# Recognition of a helical target surface by a three-helix minibinder

The target is the phosphoserine phosphatase RsbU N-terminal domain-containing protein from Actinomycetes.

Target sequence: MTAHADLLRDYRSAFLRHLSRHEESSLTAGYQLGRGALAAGQSLLEVVRVHHEVLVEVLVDGPADEVPEVARAASDFLTEVLASYDMARRG

Starting binder, 68 residues: PPNLLEMTPEEQREYVREQLSPLSRIVSDERFEAFVEVVRAIIAAARDPDLEPEVDEAMERLREALAA

Co-folded model of the target and the binder:
Amino acid sequence: MTAHADLLRDYRSAFLRHLSRHEESSLTAGYQLGRGALAAGQSLLEVVRVHHEVLVEVLVDGPADEVPEVARAASDFLTEVLASYDMARRG
Amino acid sequence: PPNLLEMTPEEQREYVREQLSPLSRIVSDERFEAFVEVVRAIIAAARDPDLEPEVDEAMERLREALAA
Repeated sequence: MTAHADLLRDYRSAFLRHLSRHEESSLTAGYQLGRGALAAGQSLLEVVRVHHEVLVEVLVDGPADEVPEVARAASDFLTEVLASYDMARRG
Repeated sequence: PPNLLEMTPEEQREYVREQLSPLSRIVSDERFEAFVEVVRAIIAAARDPDLEPEVDEAMERLREALAA
């Protein structure tokens, strides 16, 4: 109901747009989402928890033969979201 | 035609590892493998709720890797 709920709503919306496959700007939205979450002081673990909740929502209702493509899109999106987090090997 | 949900956990990890490979330049090897396992466990658990404890375990390992 708090920062987690706001992140979940925003993550879900941006991820679902990314899945439409005609939104190259949707990866940019993932990057901006990560920047916003970092600025709001949300931890990387919280971002991954939100990713979990959204991915489950999508996979539960989707066809099994789409799972690999959803997983690929999810991995691309998560990588973009995490790009702003300063957890690179250097630091 | 391979269905990701019908793969063994190790095959699933290899698929996820390939998809997350750009992340390996951003995080340490230990953190990268923890991310891979979290994503793999989530995918497996999405169609089998009995596997949610594996997600919990993977998240705990990620927490440990991030704290190190």

Structures and binding effects alike were computed, the latter from a model's own assessment of each interface, and nothing here was measured.

## Outlying positions on the three helices

The first substitution, V39→R, was made in the starting design, which served as the first working design. It was predicted to impair binding. V39 sits in the binder's helix 2, where its small nonpolar side chain only grazed S75 and L78 of the target. The model could not place the arginine mutant with confidence, so its new contacts are unknown. A likely reason for the fall is that a long, charged side chain suits this spot less well than a compact, nonpolar one. Valine stayed.

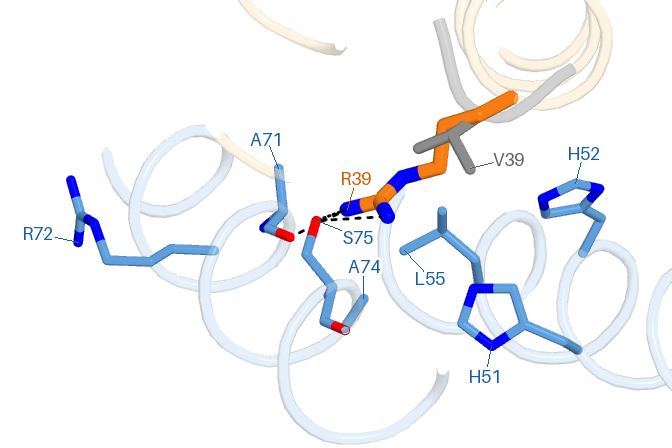
V39→R in close-up, with the old side chain in gray, the new one in orange and target residues H51, H52, L55, A71, R72, A74 and S75 in blue. These views use one predicted model apiece and draw its polar contacts as dashes; only those that persist from model to model count as bonds in the text.

The next mutant carried R25→K, and its predicted affinity was essentially unchanged. R25 lies in helix 1 of the binder and made no lasting contact with the target; neither did the lysine that replaced it. Since both side chains are long and positively charged, and neither reached the partner, a neutral result is what simple chemistry would suggest. The working design kept its arginine.

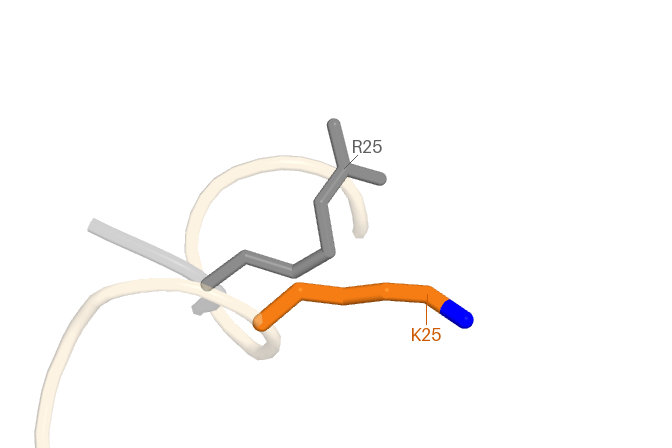
R25→K in close-up, where no target residue is close enough to be drawn.

In the third mutant, E52→K, a negative charge at the start of helix 3 became a positive one. Predicted affinity fell. E52 had only brushed against H52 and V56 of the target, and no reliable placement emerged for the lysine. The reversal of charge may be to blame, because a histidine such as H52 can itself carry positive charge and would then sit better beside glutamate than beside lysine. Glutamate was retained.

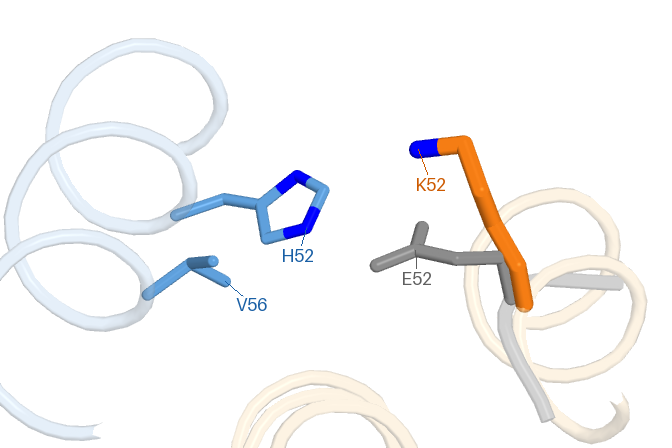
E52→K in close-up, with the mutant laid onto the earlier design's pose and target residues H52 and V56 drawn.

## Helix 1 over P68 and R72

Y15→L came out behind the working design in the prediction. Y15, in helix 1, rested on the target's P68, and its side chain also formed a hydrogen bond with the backbone of that same residue. Leucine is nonpolar and can offer no such bond, which probably accounts for at least part of the loss. How the leucine would have settled is uncertain, as the model did not commit to a pose. Tyrosine remained.

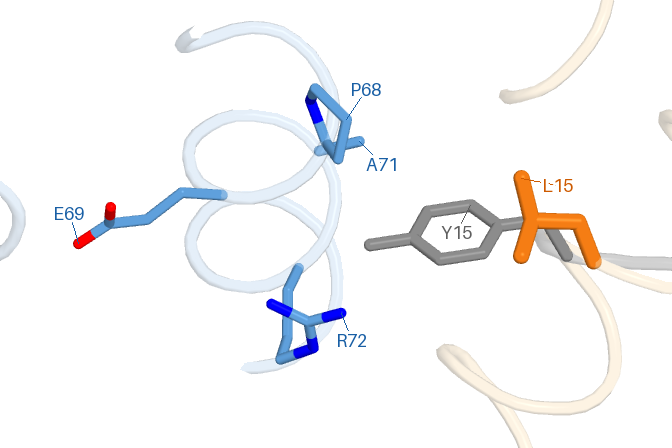
Y15→L in close-up, with target residues P68, E69, A71 and R72 drawn.

A second charge reversal followed nearby: R13→E, also in helix 1. This mutant was expected to have reduced affinity. Yet R13 had no steady partner on the target, and the glutamate could not be placed reliably. The contacts therefore do not explain the result; all that can be said is that a positive charge became a negative one. The arginine was kept.

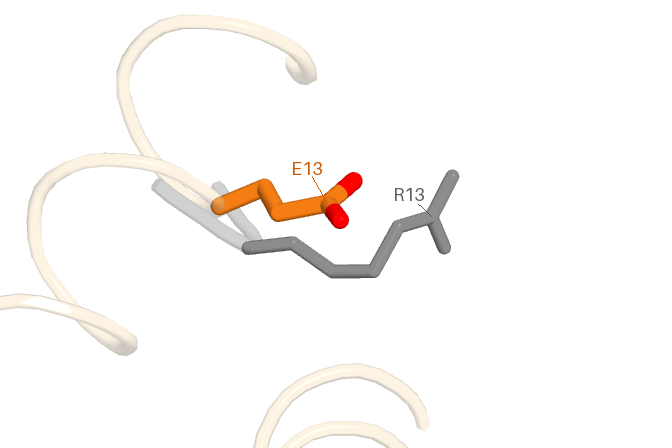
R13→E in close-up, with the mutant laid onto the earlier design's pose and no target residue close enough to be drawn.

With Q19→W, predicted affinity rose. Q19 occupies helix 1, and its side chain had lain against the target's R72 alone. Tryptophan still covered R72 and reached A71 and S75 as well. Its large aromatic surface probably makes fuller use of this patch than glutamine's smaller, polar side chain could. Two changes appeared elsewhere: the binder's P22 came to rest on T79, while Y15 gave up its hydrogen bond to the backbone of P68. The prediction improved in spite of that lost bond. W19 was carried forward into the working design.

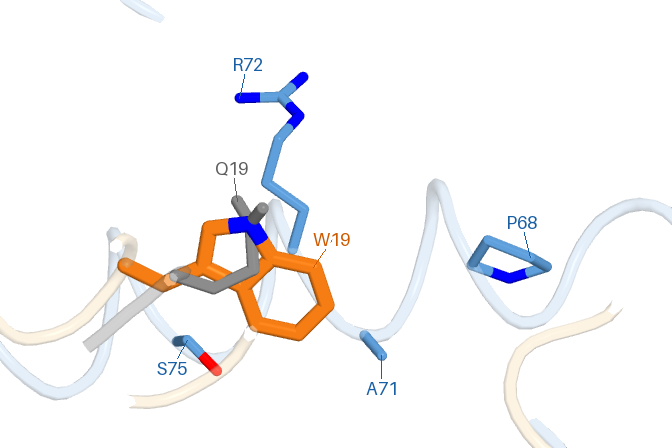
Q19→W in close-up, with target residues P68, A71, R72 and S75 drawn.

## The N-terminal loop and the neighborhood of H52

The next mutant joined two substitutions, L5→Y and I42→Y, and fell far behind the working design in the prediction. L5, in the loop that opens the binder chain, lay against V67 of the target. I42, in helix 2, was in contact with H52 and L55. Neither tyrosine could be positioned with any certainty. Both replacements are bulkier than the residues they displaced, so crowding is a reasonable suspicion, but the pair was tried together and the damage cannot be assigned to either one. L5 and I42 both stayed.

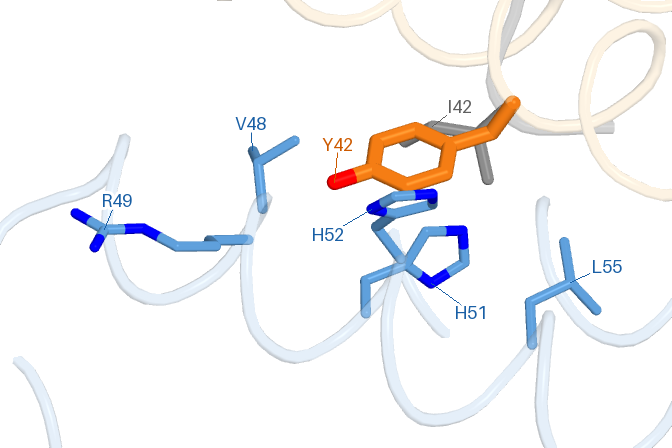
I42→Y in close-up, with the mutant laid onto the earlier design's pose and target residues V48, R49, H51, H52 and L55 drawn.

One residue earlier in the same loop, L4→Y was predicted to impair binding. L4 contributed a nonpolar contact with P68 of the target. The tyrosine's position remained unresolved, but its larger ring and polar hydroxyl group may be harder to accommodate where a leucine had fitted. The working design went on with L4.

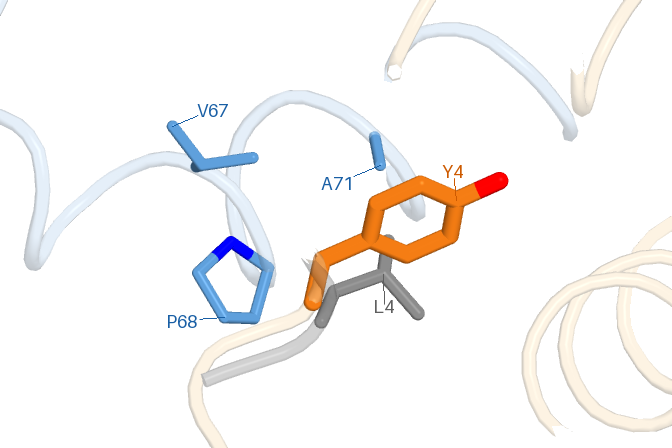
L4→Y in close-up, with target residues V67, P68 and A71 drawn.

## Helix 2, from G62 to L82

R47→I was expected to reduce affinity. R47 lies in helix 2, facing the target's loop at G62. Its side chain formed hydrogen bonds with the backbone of L59 and G62 and also rested on A64. Isoleucine is nonpolar and cannot form those bonds through its side chain, a plausible reason for the drop, although the model gave no trustworthy view of the mutant's contacts. Arginine was retained.

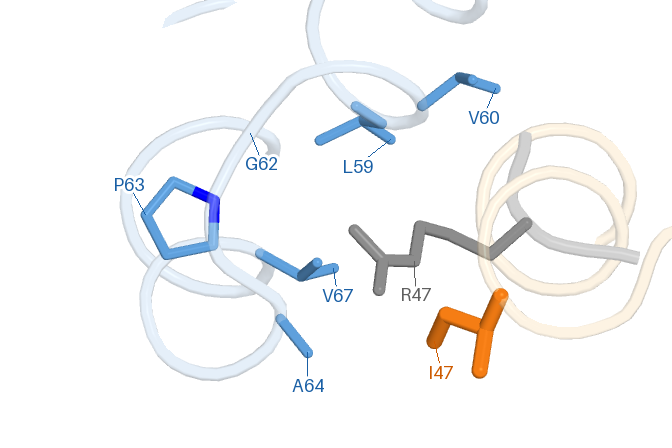
R47→I in close-up, with target residues L59, V60, G62, P63, A64 and V67 drawn.

Two substitutions in helix 2, R31→K and I42→V, were then combined, and predicted affinity fell sharply. R31 had come only marginally near R90 of the target, while I42 made the firmer contacts, with H52 and L55. Each change looks mild: lysine preserves the positive charge, and valine is merely a slightly smaller nonpolar residue. With no dependable pose for the mutant, the contacts do not explain so large a fall, nor do they show which substitution mattered more. Neither was carried forward.

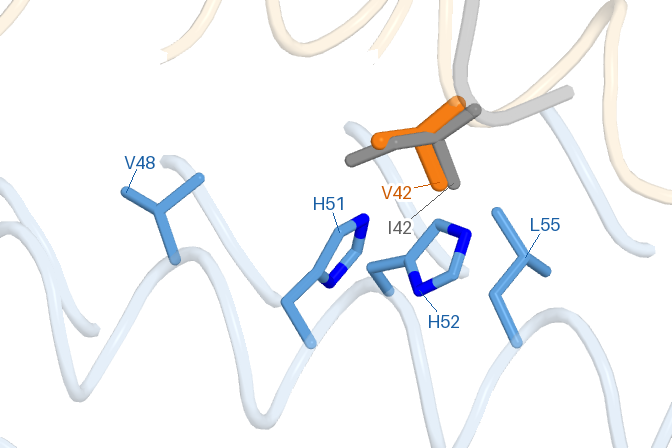
I42→V in close-up, with target residues V48, H51, H52 and L55 drawn.

F35→W, also in helix 2, came out far behind in the prediction. F35 had set its aromatic ring against L44 and L82, two leucines of the target. Tryptophan is aromatic too, so the loss of aromatic character cannot be the cause; its greater size is the likelier problem. Here again the modelled placement was too uncertain to show where the new side chain went. Phenylalanine stayed in place.

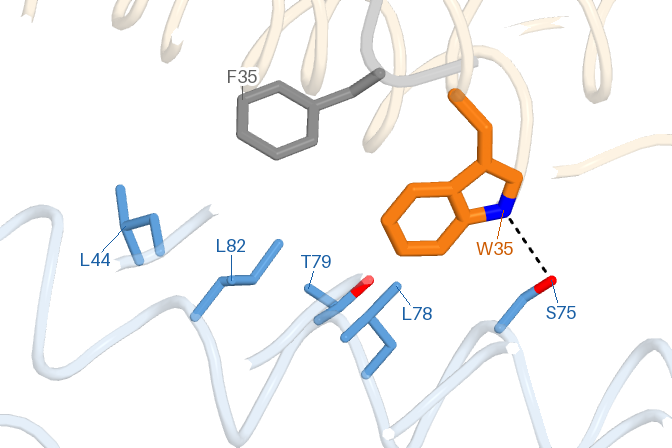
F35→W in close-up, with target residues L44, S75, L78, T79 and L82 drawn.

Position 42 returned in a mutant that paired I42→T with A68→G, and predicted affinity rose. Threonine kept the contacts that isoleucine had made with H52 and L55 and added a hydrogen bond to H52. That gain probably helped, since threonine is close to valine in size but has a hydroxyl group that valine lacks. A68, the last residue of the binder, had no steady contact with the target, and neither did the glycine. W19 no longer touched S75. Because the two substitutions arrived together, their shares in the improvement remain unknown. Both T42 and G68 entered the working design.

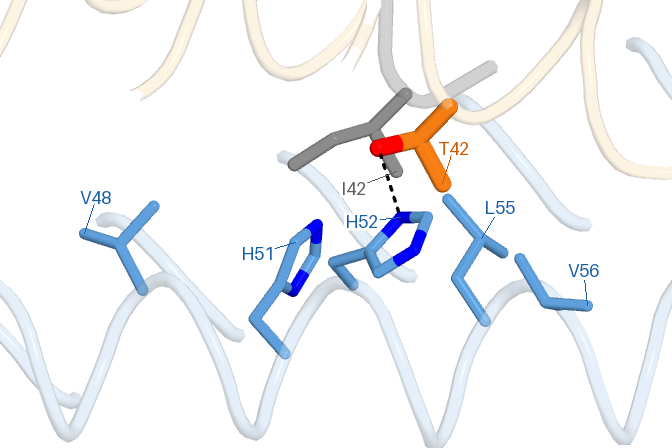
I42→T in close-up, with target residues V48, H51, H52, L55 and V56 drawn.

## Helix 3 against L45 and R49

M59→F was predicted to improve binding by a large margin. M59 sits in helix 3, where it had touched V48 and R49 of the target. Phenylalanine held on to both and extended the contact to L45 and H52. A broad aromatic ring seems well suited to this mixed surface, which offers nonpolar side chains beside the flat ring of a histidine. There was a cost nearby, as the binder's E52 lost a hydrogen bond to H52, but the prediction rose strongly all the same. F59 was carried forward.

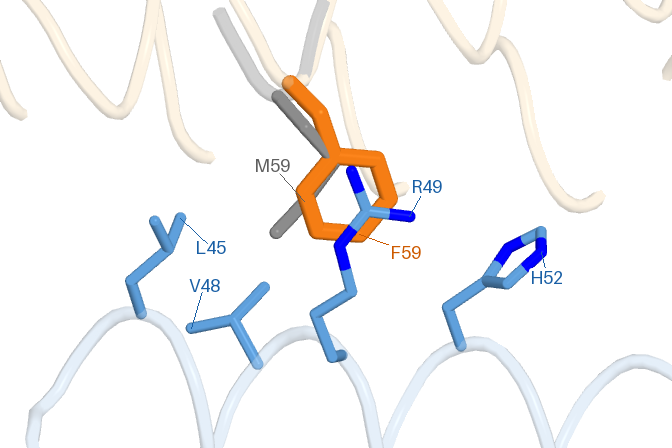
M59→F in close-up, with target residues L45, V48, R49 and H52 drawn.

## Helices 1 and 2 along the nonpolar contacts

L23→Q sent predicted affinity down steeply. L23, in helix 1, had lain against T79 and L82 of the target. Glutamine is of roughly similar length but ends in a polar amide, a poor match for a contact that had been largely nonpolar. No firm pose was available to show whether the amide found a partner. The leucine was kept.

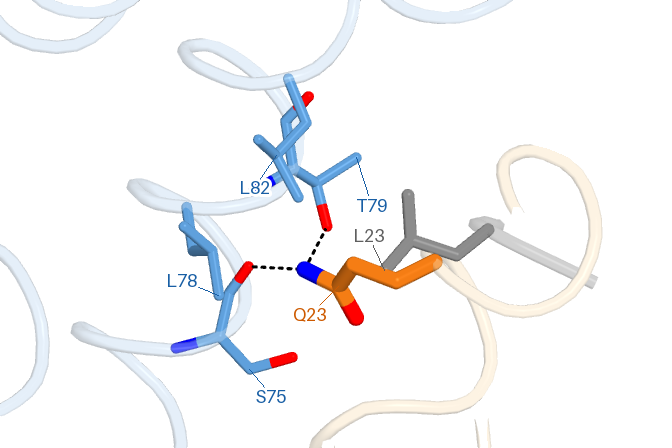
L23→Q in close-up, with target residues S75, L78, T79 and L82 drawn.

Another double mutant changed two positions of helix 2, I43→T and R47→E, and it was predicted to bind far less well. I43 had rested on L59 and A71, while R47 had bonded to the backbone of L59 and G62 and touched A64. In the mutant the whole binder adopted a different pose: T43 met L45 and formed a hydrogen bond with its backbone, and E47 had no lasting contact at all. The replacement of arginine's positive charge with a negative one may have helped to undo the old arrangement, but the two effects cannot be separated. Both original residues stayed.

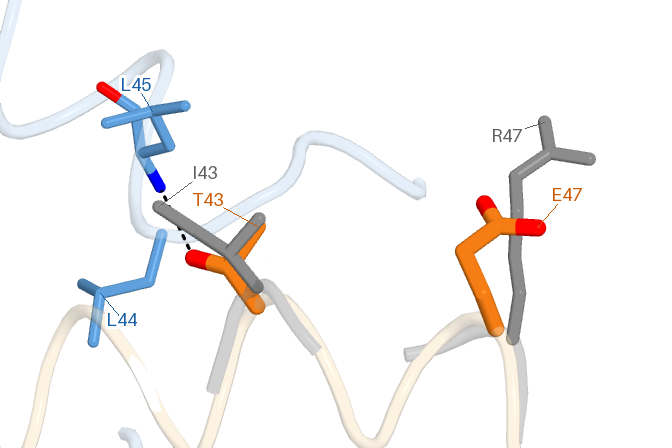
I43→T and R47→E in close-up, with the old binder laid onto the new pose and target residues L44 and L45 drawn.

L20→H, in helix 1, was likewise expected to reduce affinity greatly. L20 had been in contact with S75, and the histidine was too. Nearby, the binder's F35 moved its contact from L82 to L78. The contacts alone hardly explain so large a fall; the exchange of a nonpolar side chain for a more polar one is the plainest candidate. L20 remained.

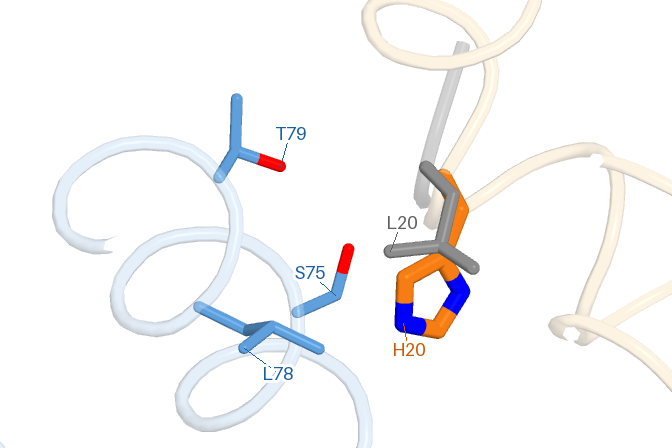
L20→H in close-up, with target residues S75, L78 and T79 drawn.

## The assembled interface

The best design overall was the M59→F mutant, which also carried Q19→W, I42→T and A68→G. Its predicted affinity was far above that of the starting design.

Final binder: PPNLLEMTPEEQREYVREWLSPLSRIVSDERFEAFVEVVRATIAAARDPDLEPEVDEAFERLREALAG

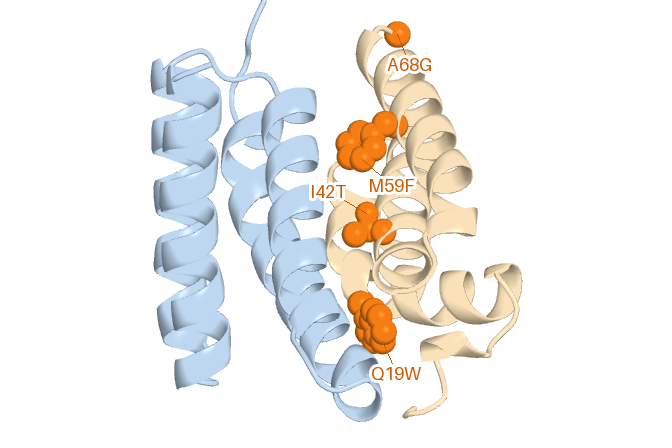
The whole final complex, with the target in pale blue, the binder in pale orange and the side chains that differ from the start shown as orange spheres.

## What this target wants from a binder

The predictions favor a broad, mostly nonpolar contact surface with a few well-placed polar groups. Large aromatic side chains had the clearest support at two binder positions, each tested alone: tryptophan at 19, over the target's A71 and R72, and phenylalanine at 59, against L45, V48, R49 and H52. Aromatic bulk was not welcome everywhere, however. Position 35, near V48 and L82, favored phenylalanine over tryptophan, and position 4, at P68, favored leucine over tyrosine. Leucine at 5 is a more tentative choice, since its replacement was tested only alongside another.

Along helix 1, leucines at 20 and 23 were favored beside S75, T79 and L82; polar replacements there were predicted to be very costly. I43, against L59 and A71, also looks worth keeping, although it was changed only together with R47.

Polar groups helped where they had a definite partner. At 47, arginine bonded to the backbone of L59 and G62; isoleucine was disfavored on its own, and glutamate did badly in a double mutant. At 42, threonine bonded to H52 and belonged to an improved pair, whereas tyrosine and valine appeared in pairs that fared much worse, so the preference is suggestive rather than proven. Tyrosine was favored over leucine at 15, yet its bond to P68 proved dispensable once W19 was present. Glutamate at 52 was likewise preferred to lysine, even though its bond to H52 could be lost without harm to the overall prediction.

What to avoid, then, is polarity in the leucine contacts of helix 1, excess bulk at 4 and 35, arginine at 39, and charge reversal at 13 and 52. Contacts are an incomplete guide: R13 touched nothing steadily, yet its reversal was unfavorable, while R25 tolerated lysine without any predicted change.